Researcher: What surface does this 88-residue minibinder cover on its target, a plasmid pRiA4b ORF-3 family protein from Flammeovirgaceae?

The target sequence is: MSGKVYQFKMNLVEAKPPIWRRFQVYADITFEELHYIIQTVMEWGDNHLWAFTIPGVKGVITPDLEEAESDDKDPQETVLSDLVKEEKATIMYEYDFGDSWLHELKLEKILEPEDGKFYPNCEMGMGAGPLENVGGIWGYMRVLEALKNPKDDEHKEVKRWFKEMEMEDYDPSYFDASEVSAWLRELYED

The starting binder is: GVAELLRRLAEVLRRIRRRRFASPEEIREAKAIIRRLREAGVVVRYYYELIIDLLEEAERSGGRVTRRDAHRFRVYFRQMLRRIRRRQ

This is the structural model for those sequences.
């Protein structure tokens, strides 16, 4: 798998309307690198613990090694292609064990890298990455419903918060793959 | 002008991220730029408060910036900048 490219489609579980990303990474990256790629395409700040789980693989891949079981794996030492080898394979990624932002990654394609193309990159996606710390996907969807419905009991309070945070122009449908790909490039320049 | 202040802030934050260290002078400069942008009405409170929190945490840590903090600086500044530009 060395030198191959993995194309993933990642869905945020339970999101309605759908929130998803299609992105490409080298197959020989670590799970820590994959974590930072996911954080970047979701526009999140890496504020919480996280874990990967893979059907058929014992243990979890998590930086929380103090609470680790014997089969758990260090993301800094675990290579993606050592555990994920075939198209249609799935990976689950949970970010924030309290809010449980659950993502399903499906390996769509194993490709040769294209000359002149930077990896990682984001090919396509839908929906803004949710605001963090709003009670997971259900809390986020409730906030959006309250914001858009003037008759909702929480409408005025939610709208005031967006005004006070200077976020009145927040657009839950906004996603720009070229912006995100530029951010992925910057991640590897640091 | 505003565009120059944003360019200077981007440059300061980029140096902090790349070195994984924020000097007292860089912390003061970044905060001063944010203050001037705020006085000009050109900021997004949600994000600039997060950036200030990161600068203050770096200060308390003797200037050290972790890989996670470097990521946060990038995310929060990019989000703020995107929203500022769209209001233009």

Modeller: It covers an acidic patch of helices and loops, interspersed with aromatic residues and methionines, mainly using its fourth helix and the start of its third. All structures and all effects on binding here are computed, not measured.

Researcher: True or false: the first step, Y46R with R74Q, strengthens binding.

Modeller: True, predicted binding improves, and this becomes the working design. In helix 3, R46 keeps tyrosine's contact with target M165 but leaves W161 and M167. In helix 4, Q74 trades a salt bridge with target D190 for a hydrogen bond to the W183 backbone. Neither mutation can be credited alone.

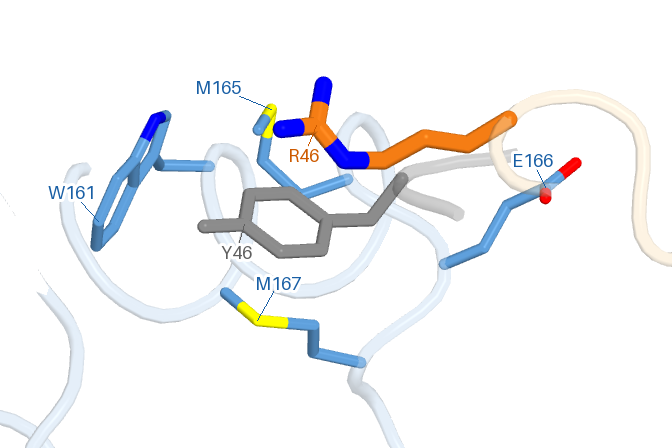
Y46R beside target W161, M165, E166 and M167, with the old side chain gray, the new one orange and target residues blue. In every panel, a dashed line is a polar contact in that particular model; the description keeps to bonds found in a majority of the models.

Researcher: Does adding V44P and R83Y make binding tighter or looser?

Modeller: Tighter, by prediction, and both are kept. Loop residue P44 rests against target E166, which valine only grazed. In helix 4, Y83 replaces a salt bridge to target D169 with packing against M167 and D169. Together they may fit this target loop more closely.

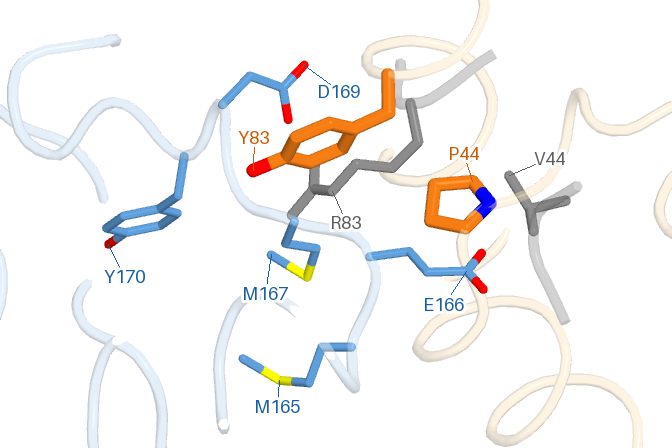
V44P and R83Y near target E166, M167 and D169.

Researcher: Evaluate the effect of R46F with R67V on affinity.

Modeller: Predicted affinity decreases, so neither stays. F46 reaches target W161, but V67, in helix 4, loses the salt bridge to target E32 while still touching Y36. The lost charge pair may outweigh the added aromatic contact.

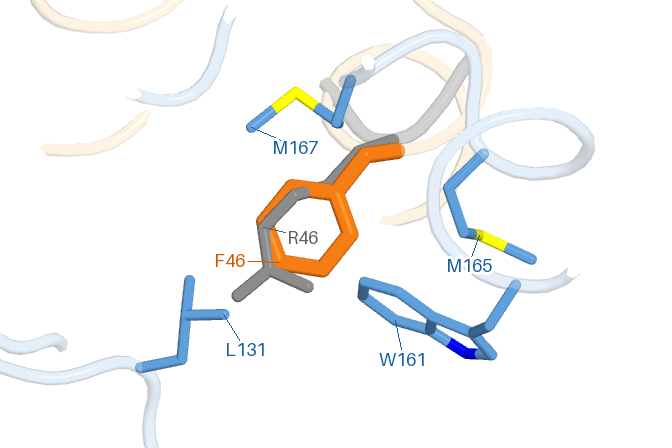
R46F near target W161, M165 and M167.

Researcher: True or false: R82N strengthens binding.

Modeller: False; predicted binding gets far weaker. From helix 4, R82 pairs with target E43 and E179 and lies against Y174 and W183. Short, neutral asparagine probably cannot bridge those acids, though the variant has no reliable modelled placement to confirm this.

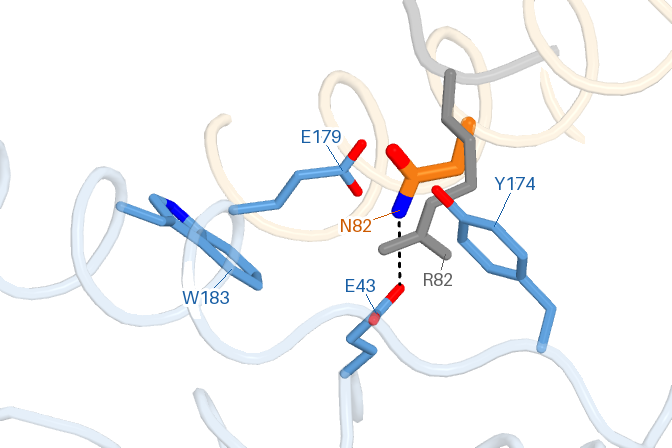
R82N with target E43, Y174, E179 and W183.

Researcher: With R17K and R67N, is binding tighter or looser than in the working design?

Modeller: Much looser, as modelled. In helix 1, K17 gives up arginine's salt bridge to target E186 and its contact with L187. N67 loses target E32 and hardly reaches Y36. Either loss could matter.

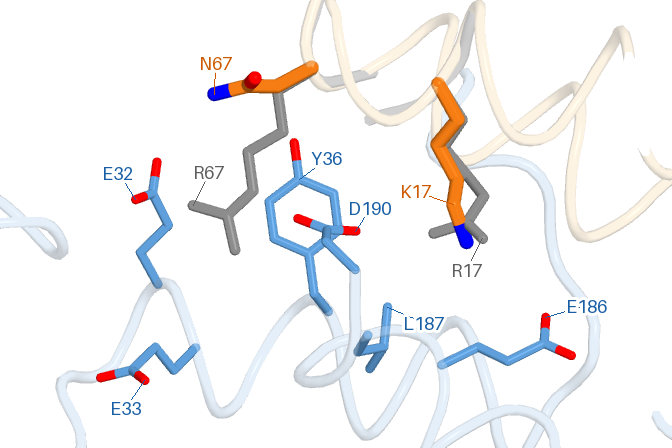
R17K and R67N near target E32, Y36, E186 and L187.

Researcher: What do P44N and R86Y do to affinity?

Modeller: Computed affinity falls sharply. N44 adds a hydrogen bond to the target's E166 backbone, while Y86, in helix 4, finds no lasting partner where arginine made only glancing contacts. Binder R87 loses its own bond to that backbone, but these shifts hardly explain so large a drop.

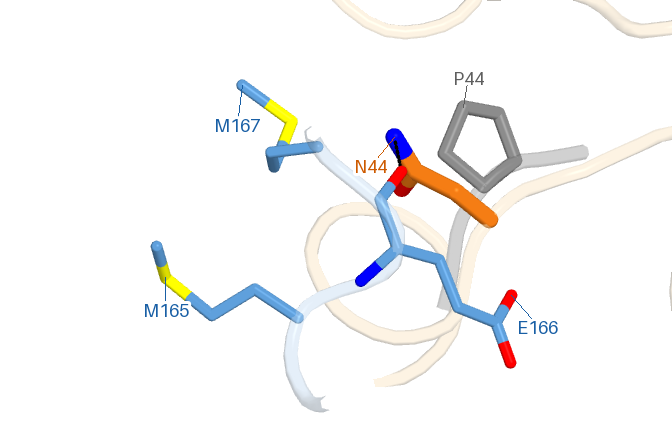
P44N beside target M165, E166 and M167.

Researcher: True or false: P44S alone strengthens binding.

Modeller: False; binding is predicted to weaken. Serine still touches target E166, but the binder's next three residues each lose a contact, including the backbone hydrogen bond from R46 to target M165. Proline's rigid ring may hold the start of helix 3 in place.

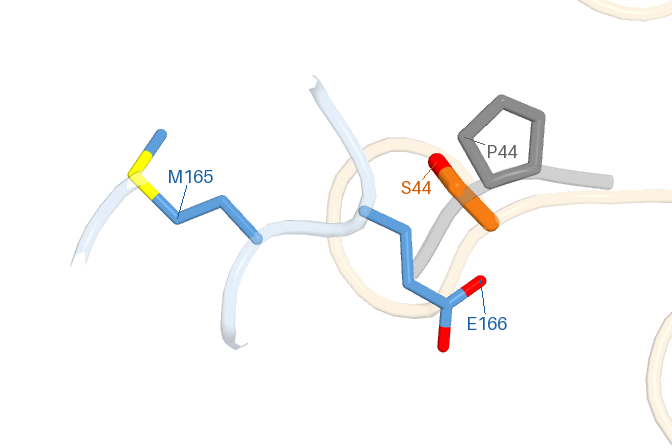
P44S beside target M165 and E166.

Researcher: Does the Y76F variant bind more tightly or more loosely?

Modeller: Far more loosely, by prediction. Removing this helix 4 hydroxyl removes a hydrogen bond to target N47, leaving a ring that just brushes G45. Binder R45 and R46 lose contacts too, so the hydroxyl may help seat the whole binder.

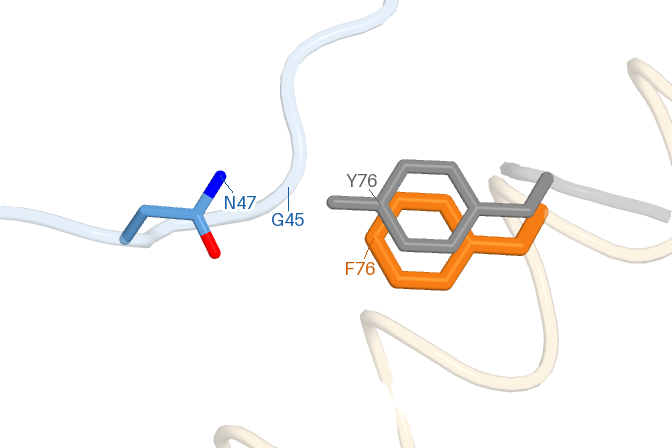
Y76F near target G45 and N47.

Researcher: Evaluate R46A together with Q74K.

Modeller: Expected affinity decreases greatly. In the working design, R46 lies against target M165 and M167, and Q74 bonds to the target's W183 backbone. Alanine would plausibly give up that packing, but the modelled complex is too uncertain to show the new contacts.

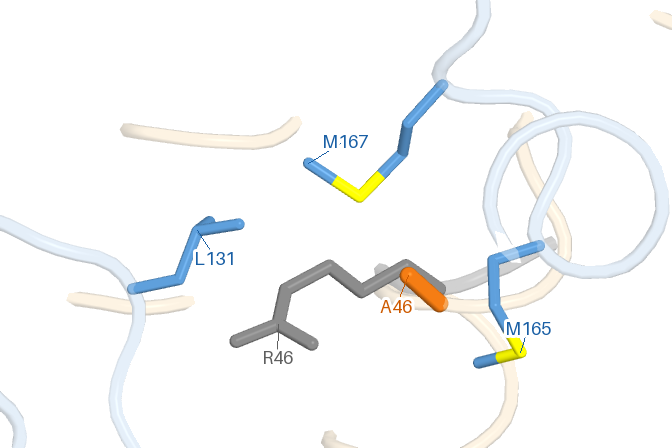
R46A with target L131, M165 and M167.

Researcher: True or false: R67H with R86H strengthens binding.

Modeller: False; modelled binding is much weaker. H86 gains a hydrogen bond and packing with target Y174, while H67 keeps target Y36 but loses E32. Histidine, shorter and mostly uncharged, is probably a poor substitute in that salt bridge.

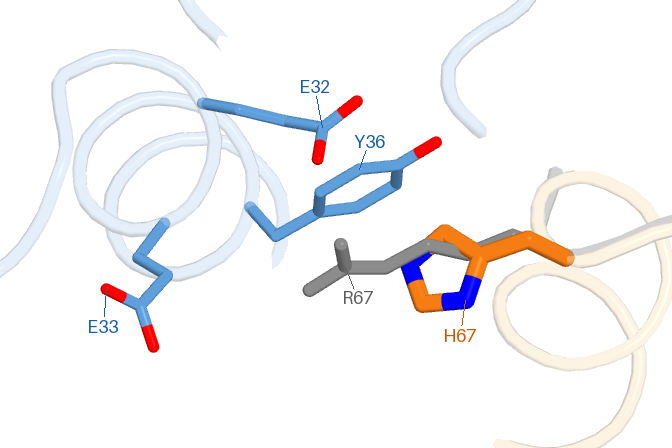
R67H near target E32, E33 and Y36.

Researcher: Do Q74R and R86V tighten or loosen binding?

Modeller: They are predicted to loosen it greatly. Restoring R74 recovers the salt bridge to target D190 but forfeits the bond to the W183 backbone. V86 has no stable contact, and binder Q79 loses a hydrogen bond to target E43. An added salt bridge evidently guarantees nothing.

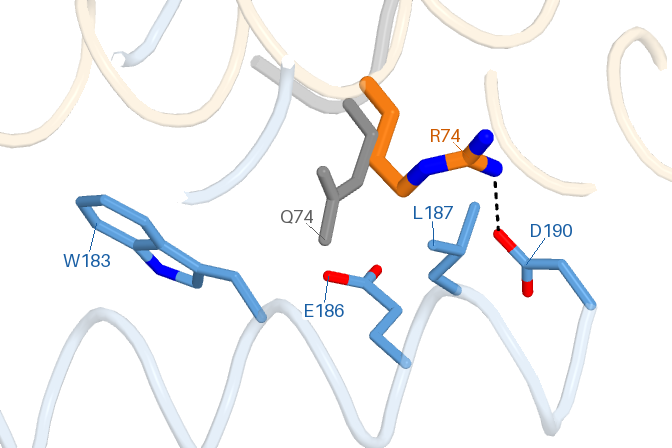
Q74R near target W183, E186, L187 and D190.

Researcher: How does affinity respond to R67L with R86E?

Modeller: It drops steeply in the prediction. Leucine still meets target Y36 but cannot pair with E32. E86 holds no steady contact and may be repelled by the target's D169 and D171, which arginine skirted.

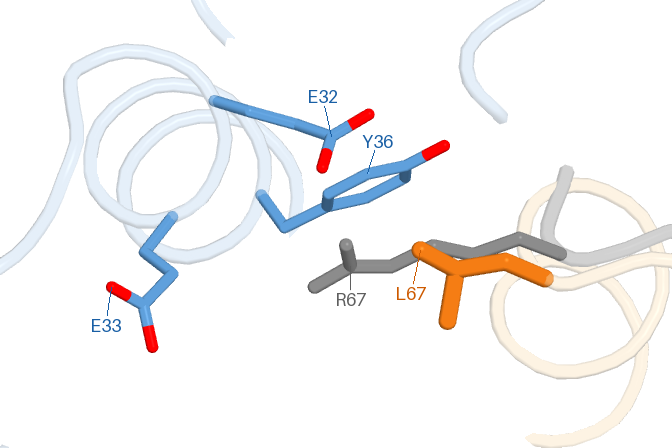
R67L near target E32, E33 and Y36.

Researcher: True or false: R72K strengthens binding.

Modeller: False; computed binding gets weaker. In helix 4, R72 hydrogen-bonds to target N47 and the backbones of G45 and D46. Lysine keeps the charge but, of those bonds, only the one to D46, suggesting that this target loop needs arginine's branched array of donors.

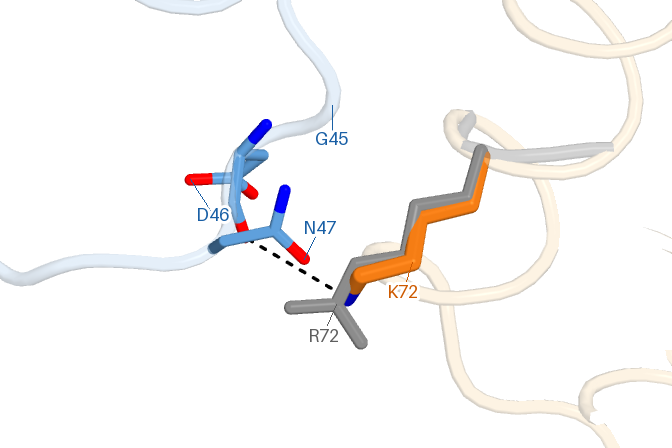
R72K beside target G45, D46 and N47.

Researcher: Is binding tighter or looser with R46M and H71F?

Modeller: Much looser, as predicted. M46 keeps its packing against target M165 but loses the backbone bond and the M167 contact. In helix 4, F71 touches several target residues but cannot make histidine's hydrogen bond to the target's W44 backbone. Either mutation could be responsible.

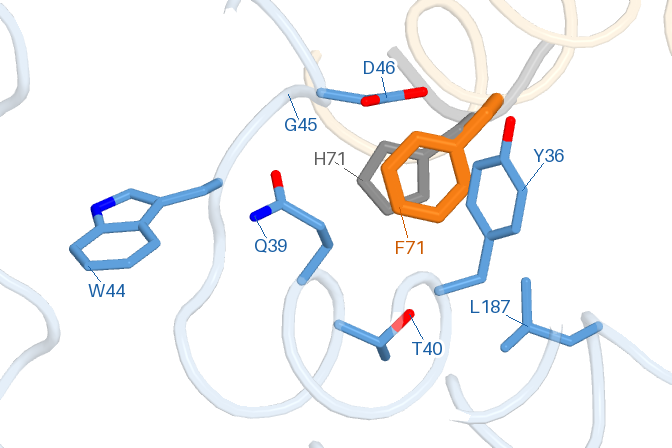
H71F among target Y36, Q39, W44, G45 and L187.

Researcher: Evaluate the effect of R14I with R46S.

Modeller: Predicted affinity decreases sharply. In helix 1, I14 loses only a faint contact with target E186. S46 scarcely reaches target M165, and binder Y47 comes off target M167. The short serine seems the likelier cause, though this step does not isolate it.

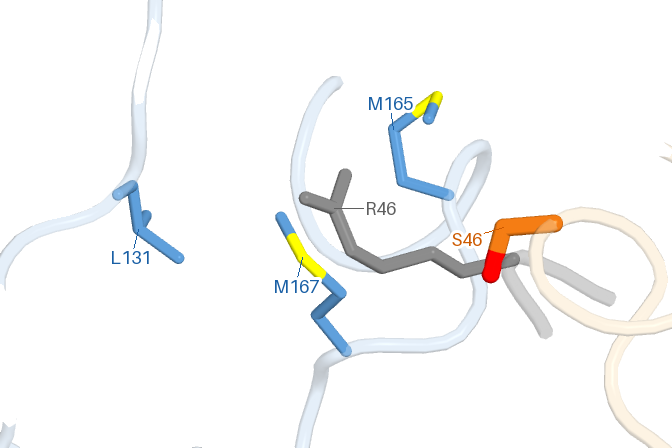
R46S near target L131, M165 and M167.

Researcher: True or false: R78G strengthens binding.

Modeller: True, predicted binding improves, and G78 joins the working design. This helix 4 position loses its salt bridge to target E186 and most of its contact with W183. Binder Q74 now leans on target E186 but loses its bond to the W183 backbone. The contacts do not explain the gain, and glycine usually destabilizes helices.

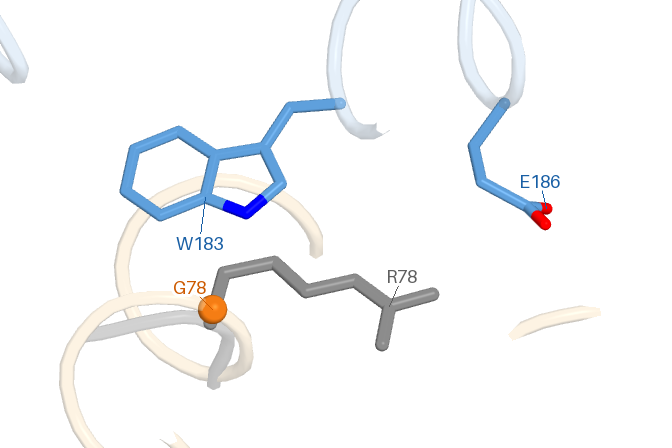
R78G beside target W183 and E186.

Researcher: Do P44I and R86K make that design bind more tightly or more loosely?

Modeller: Far more loosely, by prediction. I44 still touches target E166, but binder R45 and R46 lose their backbone bonds to target M165, again suggesting that proline organizes this segment. K86 exchanges a hydrogen bond to the target's D169 backbone for contact with Y174, which may also contribute.

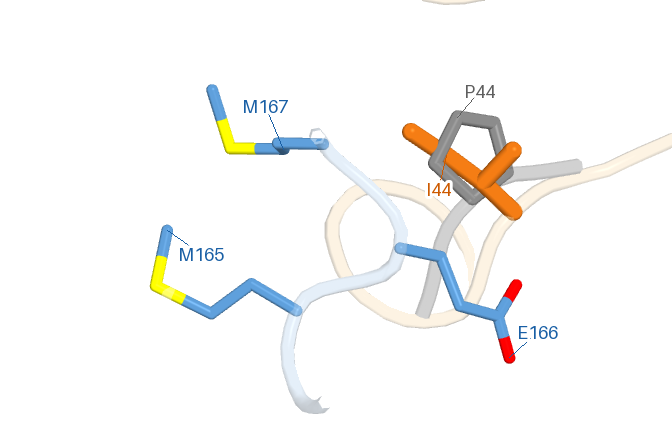
P44I beside target M165, E166 and M167.

Researcher: Which design is best overall?

Modeller: The one carrying V44P, Y46R, R74Q, R78G and R83Y, which is predicted to bind far better than the start, with a confidently modelled interface.

Its sequence is: GVAELLRRLAEVLRRIRRRRFASPEEIREAKAIIRRLREAGVVPRRYYELIIDLLEEAERSGGRVTRRDAHRFQVYFGQMLRYIRRRQ

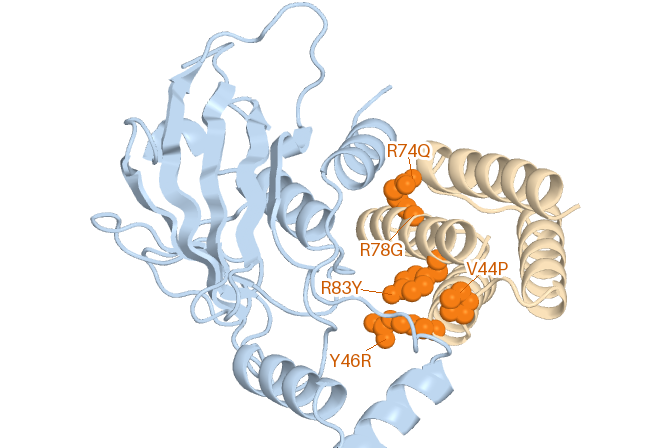
The final complex, with the target pale blue, the binder pale orange and the side chains that differ from the start as orange spheres.

Researcher: What does this target want from a binder?

Modeller: Along helix 4, the predictions favor arginines with specific partners: R82 for target E43 and E179, R72 for the target's G45 to N47 loop, and R67 for target E32. They also favor polar rings, with tyrosine over phenylalanine at 76 and H71 bonding to the target's W44 backbone. The evidence for R67 and H71 comes only from paired mutations.

Against the target's M165 to D169 stretch, they favor a rigid P44, a long R46 that combines packing with a backbone bond, and an aromatic Y83. Near target W183, they favor neutral Q74 and tiny G78. Of these positions, only 44 and 78 are varied alone.

They argue against shortening or neutralizing the anchoring arginines, removing hydrogen-bonding groups from the rings, or replacing the proline. R86 is also safest kept, since every pair that replaces it fares far worse. Acidic as this target is, positive charge appears to help only where the side chain also fits.